The target is 6-carboxy-5,6,7,8-tetrahydropterin synthase from Desulfovibrionaceae. Its binding site combines strands with neighboring loops, giving a surface of exposed backbone, histidines and small side chains. The binder is a helical minibinder of 67 residues.

Target sequence: MPPIYTIAVAGDFSAAHRLPGHPGPCAAMHGHNFQVTAEICADSLINGMVADFLDVRTAMDAIFADLDHACLNDVPALDPPTAEVLAGYILSRLKARLDDGRVRVTAVTVVESRGLAATCREA

Starting binder sequence: MKTVRELLIEALEAFAEGDDDRTFERLNEIGDALEAAGDEEGLEANDELFMVILSLVRERRRREAAQ

Structure prediction before any mutation:
């Protein structure tokens, strides 16, 4: 069977959110520097690469521009704005920008704080 | 036991050092303390402070990226 090559590309953005399940209407806002890692794979290389790092970073930064310095509760696609939902949103947006017949974005991991991470992975 | 005032000072010091993780950690602790106390006015003020700090982090990063 041919090998599968995977790269991981990291980025971050800062935002705040309020999460459901808190007693009462006065849930505190929490802010984080969200660390994001995207995994991209291919079964063949072009110029020795799965994908150009700068192209991947550009796509990530374009997605982050809508999230950076925002209250994520104001982003309609993020309801609720959990790390899990955020990971799925970013994965979906990256796949729309980067997937092709050879290259696939397979996972996004969002680290909210030390010890708190969520991954959305393609099945 | 750190007071809200002490946490705020630490958050601002962390921001000045460029340590955004610690900045947010201290602000989150302030919010949690105000929430636990049922201080609705404090929470509103803290939310406004949060949005200001986020804006300042964005501006610092934009300036650094332009250099």
């Amino acid at each position: 069977m041919p090998p599968i090559y995977t790269i991981a590309v990291a980025g971050d953005f800062s935002a705040a959110h309020r999460l459901p399940g808190h007693p009462g209407p006065c849930a505190a806002m929490h802010g984080h520097n969200f660390q994001v890692t995207a995994e991209i794979c291919a079964d063949s290389l072009i110029n020795g690469m799965v994908a150009d790092f700068l192209d991947v970073r550009t796509a990530m930064d374009a997605i982050f521009a809508d999230l950076d310095h925002a209250c994520l509760n104001d982003v309609p696609a993020l309801d609720p704005p959990t790390a899990e939902v955020l990971a799925g949103y970013i994965l979906s947006r990256l796949k729309a920008r980067l997937d092709d017949g050879r290259v696939r974005v397979t996972a996004v991991t969002v680290v909210e704080s030390r010890g708190l991470a969520a991954t959305c992975r393609e099945a | 036991m750190k007071t809200v005032r002490e946490l705020l000072i630490e958050a601002l010091e962390a921001f000045a050092e460029g340590d955004d993780d610690r900045t947010f950690e201290r602000l989150n602790e302030i919010g949690d303390a105000l929430e636990a106390a049922g201080d609705e006015e404090g929470l509103e003020a803290n939310d406004e402070l949060f949005m200001v700090i986020l804006s300042l982090v964005r501006e610092r990063r934009r300036r650094e990226a332009a250099q």

The binder presents its second and third helices to the target's strand residues Ser14 and His30 to Asn33, and to the loops around Met29 and His69. All structures and effects described here are computed, with each predicted complex judged at its interface, and none is measured.

The first trial is F50W. Phe50, in the binder's third helix, rests against the target's Met29, His30 and Gly31. The mutation is computed to be favorable. Tryptophan keeps that packing and adds a hydrogen bond to the backbone of Met29, while binder Asp21 gains one to target Asn33. The indole probably suits this spot because it offers both a flat face and an NH donor, which phenylalanine lacks. F50W is carried forward.

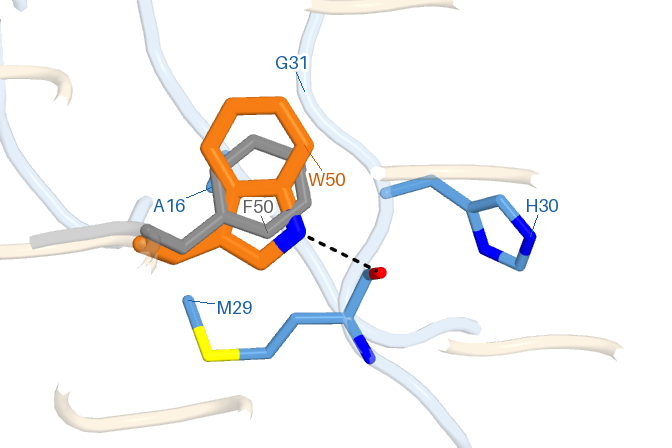
F50W is shown beside target Ala16, Met29, His30 and Gly31, with the old side chain in gray, the new one in orange and target residues in blue, as in every close-up. These views use one predicted model apiece and draw its polar contacts as dashes; a bond that most other predictions lack is treated as absent in the text.

Trial 2, L54Y, changes a leucine one turn along the same helix that touches the target's Ser14, Ala15 and His69. The variant ranks far lower than the best design so far. No reliable bound arrangement is predicted, so its contacts cannot be read. A rigid phenol ring may fit poorly where the leucine sits between strand and loop.

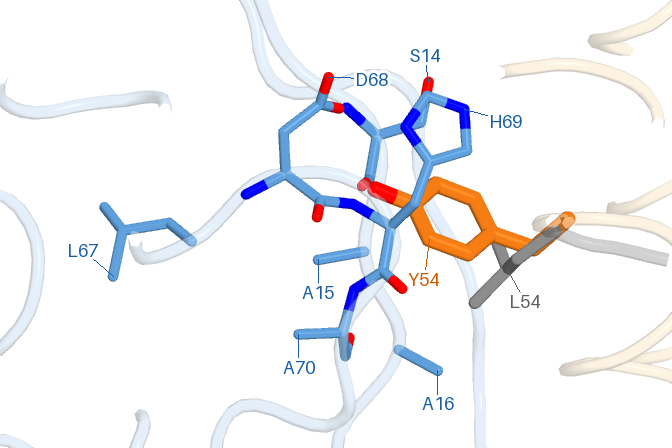
L54Y is laid onto the earlier design's pose, near target Ser14 to Ala16 and Leu67 to Ala70.

Trial 3 makes F24V in the binder's second helix, where Phe24 lies across the target's Ser14, Gly31, His32 and Asn33. Computed binding drops sharply. Valine reaches only Gly31, and the hydrogen bonds from binder Asp21 to Asn33 and from binder Arg61 to Ser14 and Asn33 disappear. A short, nonpolar side chain seems unable to span this stretch of strand.

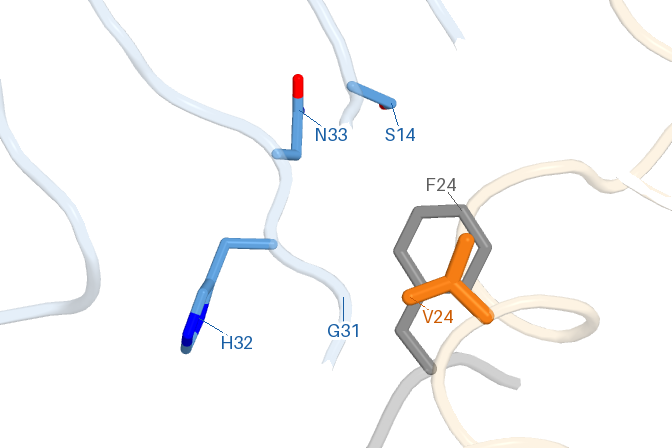
F24V is shown with target Ser14, Gly31, His32 and Asn33.

Trial 4 combines L54V/R58Y. Binder Leu54 contacts the target's Ser14, Ala15 and His69, while binder Arg58 leans on His69 and makes a backbone hydrogen bond with it. The pair is predicted to bind much more weakly, and the model finds no dependable placement for it. Shortening the leucine or replacing the flexible arginine could each disturb the hold on His69, but their effects cannot be separated.

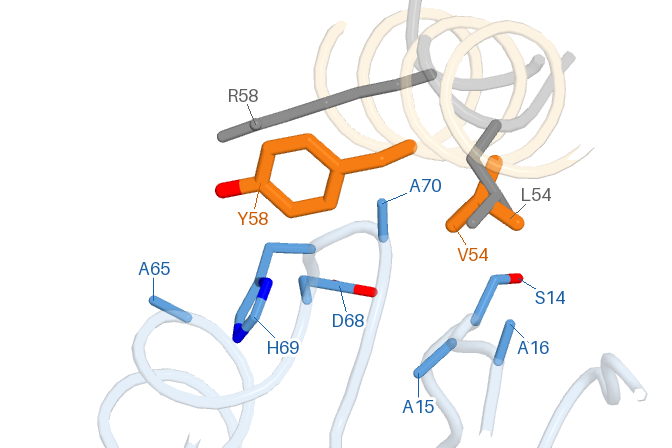
L54V/R58Y is shown near target Ser14 to Ala16, Ala65 and Asp68 to Ala70.

In trial 5, L43A trims a leucine early in the binder's third helix that sits against the target's Cys26 and Ala28. The change is computed to be strongly unfavorable, and the binder's position becomes uncertain. Because these loop residues are small, the binder probably has to supply most of the nonpolar bulk, and a methyl group provides little.

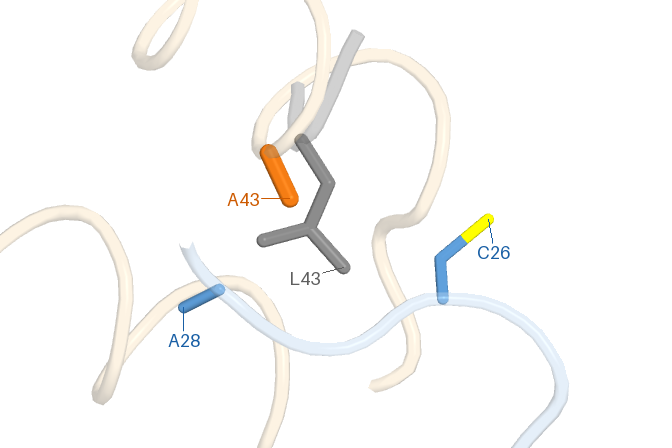
L43A is laid onto the earlier design's pose beside target Cys26 and Ala28.

Trial 6 is N28Q. Asn28, in the binder's second helix, lies against the target's His30 and hydrogen-bonds to the backbone of Gly31. Predicted binding is far weaker, with no trustworthy complex to inspect. Glutamine has the same amide on a longer arm, which suggests that the placement of the group matters as well as its chemistry.

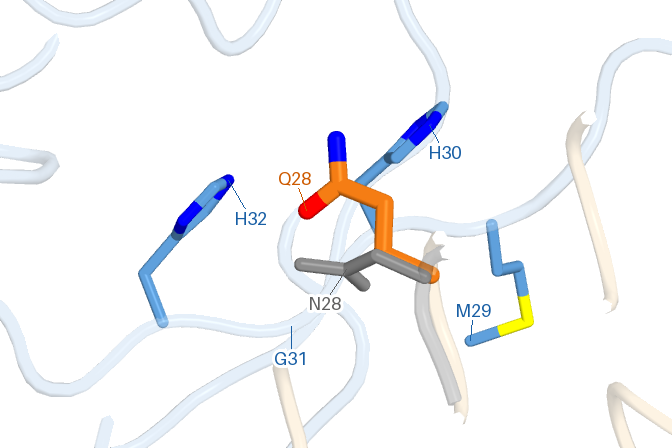
N28Q is laid onto the earlier design's pose next to target Met29 to His32.

Trial 7, N28S, puts a smaller residue in place of the same asparagine and its contacts with target His30 and Gly31. This variant also ranks far lower. Serine still touches His30, but the bond to Gly31 is gone, as is the one between binder Asp21 and target Asn33. Its hydroxyl probably falls short of the backbone.

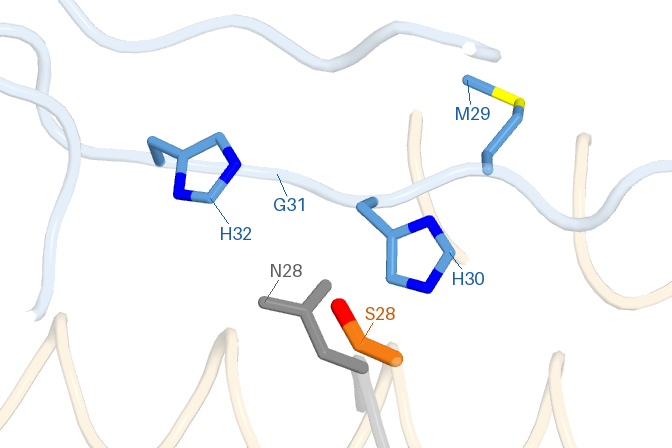
N28S is shown with target Met29 to His32.

Trial 8, D32R, reverses the charge of a residue in the binder's second helix that hydrogen-bonds to the target's His30. Computed binding goes down. Arginine finds no lasting partner, and binder Phe24 loses Gly31 while binder Leu43 loses Cys26 and Ala28. A short carboxylate can accept a hydrogen bond from a histidine NH, a role that a long, positive side chain is unlikely to fill.

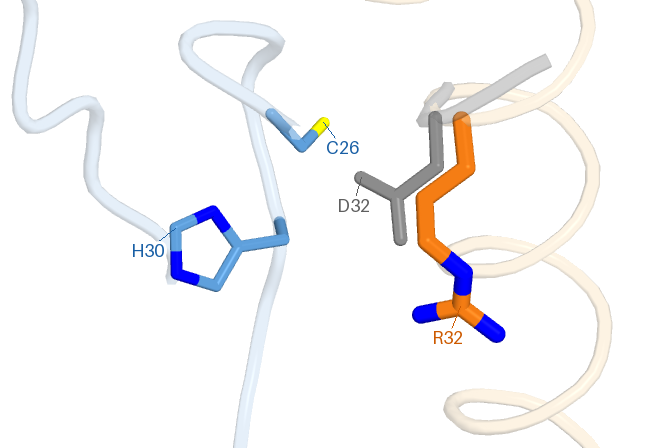
D32R is shown near target Cys26 and His30.

Trial 9 pairs E40D/L54D in the binder's third helix. Glu40 only grazes the target's Pro25, whereas Leu54 nestles against Ser14, Ala15 and His69. The combination is computed to be highly unfavorable and yields no convincing docked structure. Putting a charge into the leucine's packing site would plausibly be costly, although neither mutation is tested alone.

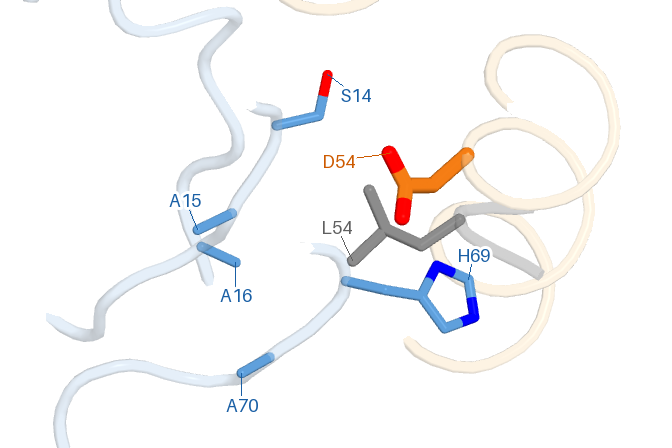
L54D is shown among target Ser14 to Ala16, His69 and Ala70.

Trial 10 is M51R, in the binder's third helix. In the best design so far, Met51 touches the target's Ala70. The variant is predicted to bind more tightly. Arginine lies along Cys71 and forms a salt bridge with Asp74, in a target helix. Nearby contacts shift too: binder Leu54 leaves Ser14 and gains Cys71, Trp50 gains Ala16, and Phe24 trades Asn33 for His69, while the Asp21 bond to Asn33 lapses. Arginine likely helps because its stem can pack like methionine while its tip reaches a complementary charge. M51R joins F50W.

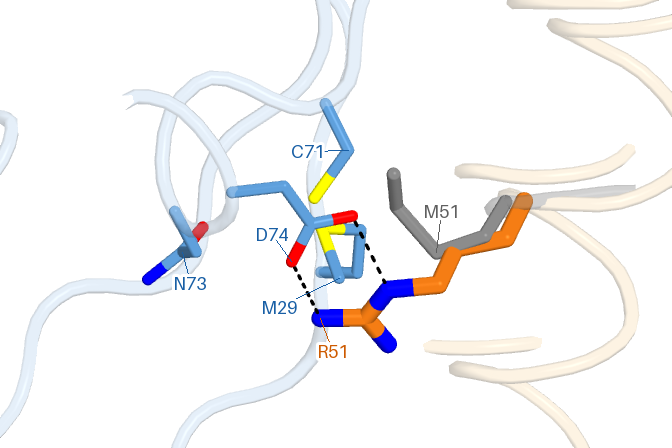
M51R is shown with target Met29, Cys71, Asn73 and Asp74, with the old binder laid onto the new pose.

Trial 11 applies L54Y to this updated design, in which binder Leu54 rests on the target's His69, Ala70 and Cys71. Predicted binding is much weaker. Tyrosine touches Ser14 and Asp68 to Ala70, and even hydrogen-bonds to Asp68 and the backbone of His69. However, binder Trp50 loses its bond to Met29 and its contact with His30. The ring appears to be accommodated at a neighbor's expense, so new contacts at the mutated position can be misleading.

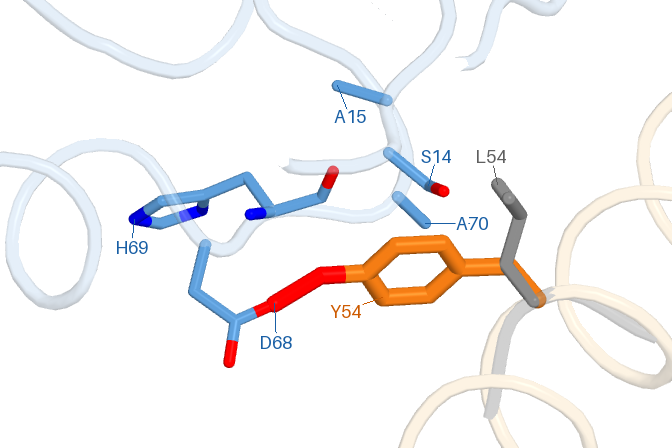
L54Y is shown with target Ser14, Ala15 and Asp68 to Ala70, with the old binder laid onto the new pose.

Trial 12, N28I, gives a nonpolar side chain to the binder position that contacts target His30 and bonds to the Gly31 backbone. The design ranks lower. Isoleucine touches Gly31 but cannot hydrogen-bond through its side chain. Binder Asp32 loses its bond to His30, and Leu43 comes away from Cys26 and Ala28. New bonds from binder Asp20 to His69 and Asp47 to Met29 apparently do not compensate.

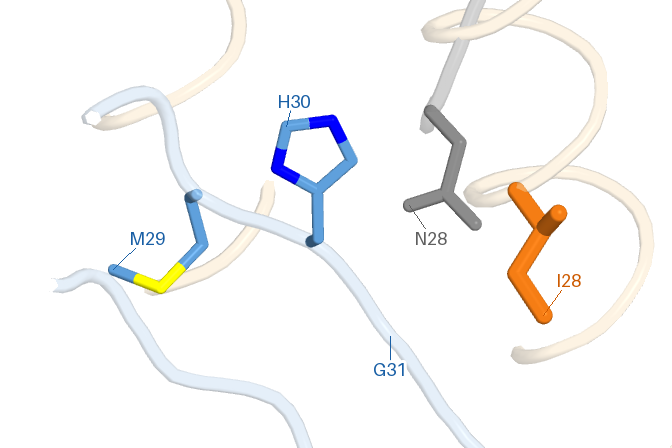
N28I is shown beside target Met29, His30 and Gly31.

Trial 13 changes both helices with N28H/L54I. Binder Asn28 engages the target's His30 and Gly31, and binder Leu54 covers His69 to Cys71. Computed binding falls steeply. Histidine preserves the asparagine's contacts, including the backbone bond, but binder Asp32 no longer bonds to His30. Isoleucine keeps Ala70 and exchanges His69 and Cys71 for Ser14 and Ala15. Either altered shape could be responsible, and retaining the Gly31 bond is evidently not enough to protect this pair.

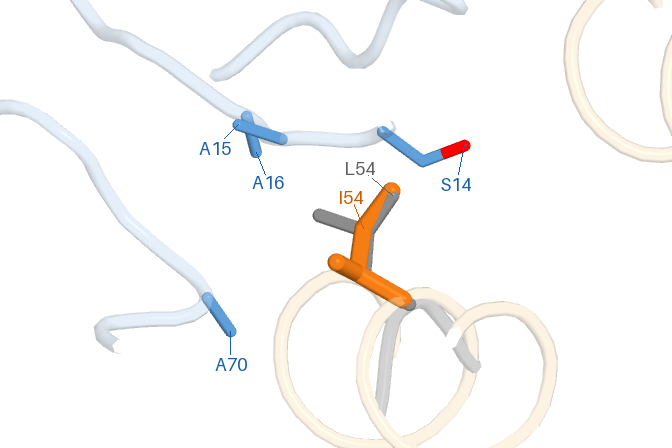
L54I is shown with target Ser14 to Ala16 and Ala70, with the old binder laid onto the new pose.

Trial 14 is V57N, at a valine in the binder's third helix that touches the target's His69. Predicted binding is essentially unchanged. Asparagine keeps the contact and adds a hydrogen bond to His69, while binder Arg51 comes close to the similarly charged target Arg18. That repulsion, or the cost of stripping water from an amide, may cancel the gain. Val57 is retained.

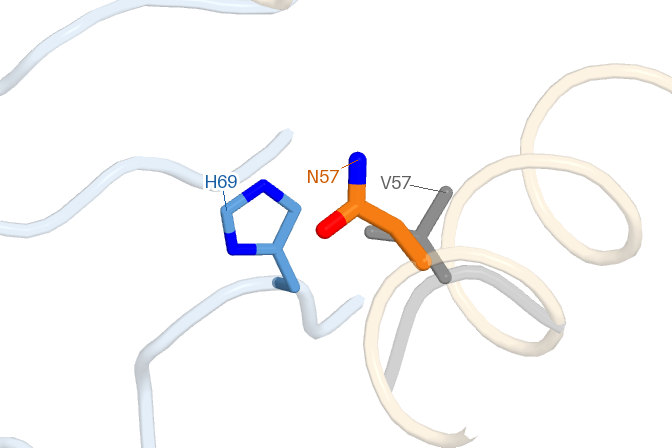
V57N is shown beside target His69.

Trial 15 repeats L43A, now with Arg51 present and binder Leu43 still against the target's Cys26 and Ala28. The variant ranks far below the best design so far. Alanine loses both contacts and merely brushes Arg18, and the distant bond from binder Arg58 to the His69 backbone also goes. The leucine may therefore help seat the whole third helix.

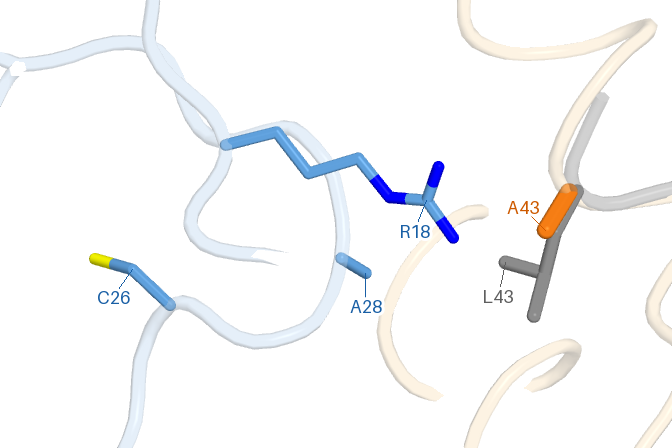
L43A is shown near target Arg18, Cys26 and Ala28.

Trial 16, T23S, alters a threonine in the binder's second helix that has no consistent contact with the target. The design ranks about the same. Serine likewise stays clear of the target, so the missing methyl group probably matters little to the interface. The best design so far is kept.

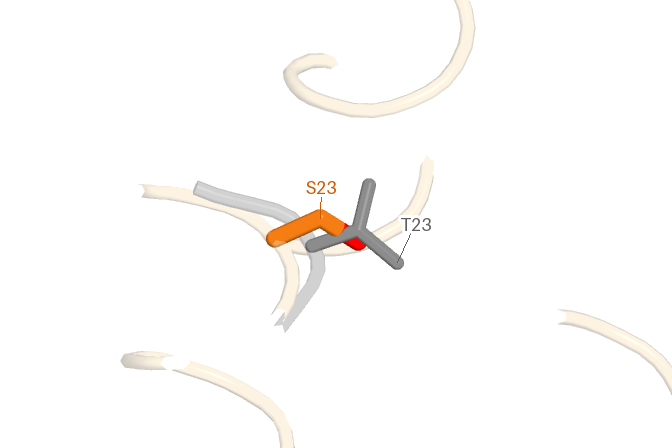
T23S is shown with no target residue close enough to draw.

Trial 17 combines T23S/F24Q. Binder Thr23 lies off the interface, while Phe24 now touches the target's Ser14, Gly31 and His69. Computed binding goes up. Ser23 remains without a steady partner, but Gln24 lies along Gly31 and His32 and hydrogen-bonds to Asn33. Binder Asp21 regains its bond to Asn33, although Leu43 slips off Cys26. Since T23S alone has no clear effect, glutamine is the likely source of the gain. Unlike valine, it has the length to follow the strand, and unlike phenylalanine, it has a polar tip for Asn33. Both mutations are kept.

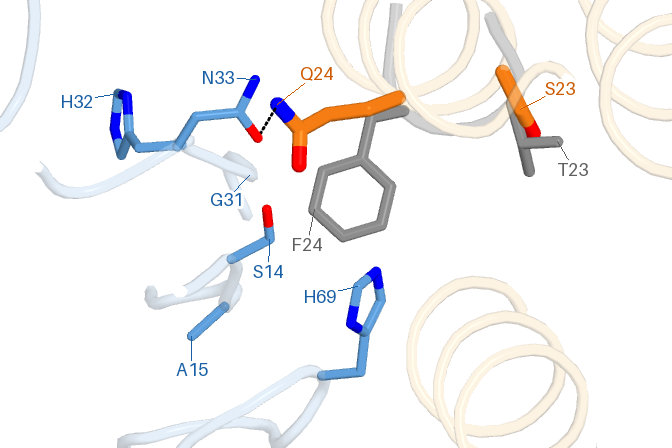
T23S/F24Q is shown with target Ser14, Ala15, Gly31 to Asn33 and His69.

The best design overall is T23S/F24Q/F50W/M51R. Its interface is modelled with confidence, and its predicted binding is far stronger than that of the starting design.

Final binder sequence: MKTVRELLIEALEAFAEGDDDRSQERLNEIGDALEAAGDEEGLEANDELWRVILSLVRERRRREAAQ

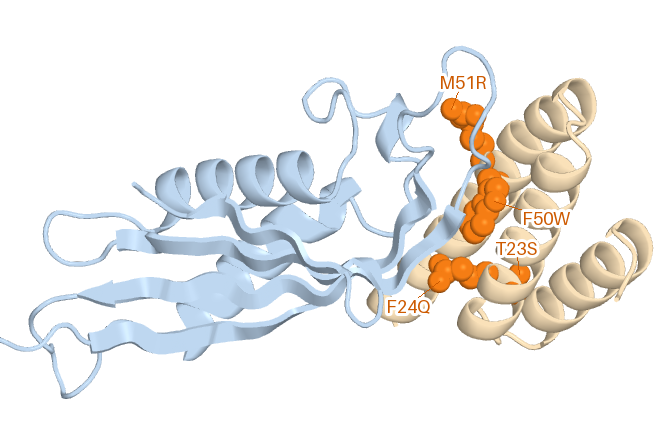
The whole final complex is shown with the target in pale blue, the binder in pale orange and the side chains that differ from the start as orange spheres.

Along the target's His30 to Asn33 strand, the predictions favor polar side chains of well-matched length on the binder's second helix. Asn28 meets the Gly31 backbone, Asp32 meets His30, and Gln24 and Asp21 meet Asn33. On the third helix, they favor tryptophan at position 50 to cover Met29 to Gly31 and bond to the backbone, arginine at 51 to pair with Asp74, and leucines at 43 and 54 against the loops at Ala28 and His69 to Cys71. Binder Glu35 at the Ala28 backbone, Asp47 at Arg18 and Arg58 at His69 complete the modelled interface, though none is tested alone.

The predictions argue against shrinking position 24 to valine or 43 to alanine, placing arginine at 32, and replacing Asn28, even with a close relative. Tyrosine is disfavored at 54, and every paired change that removes this leucine also ranks far lower. Positions 23 and 57 tolerate the modest substitutions tried. Overall, the models favor a new polar interaction when it leaves the surrounding anchors largely in place.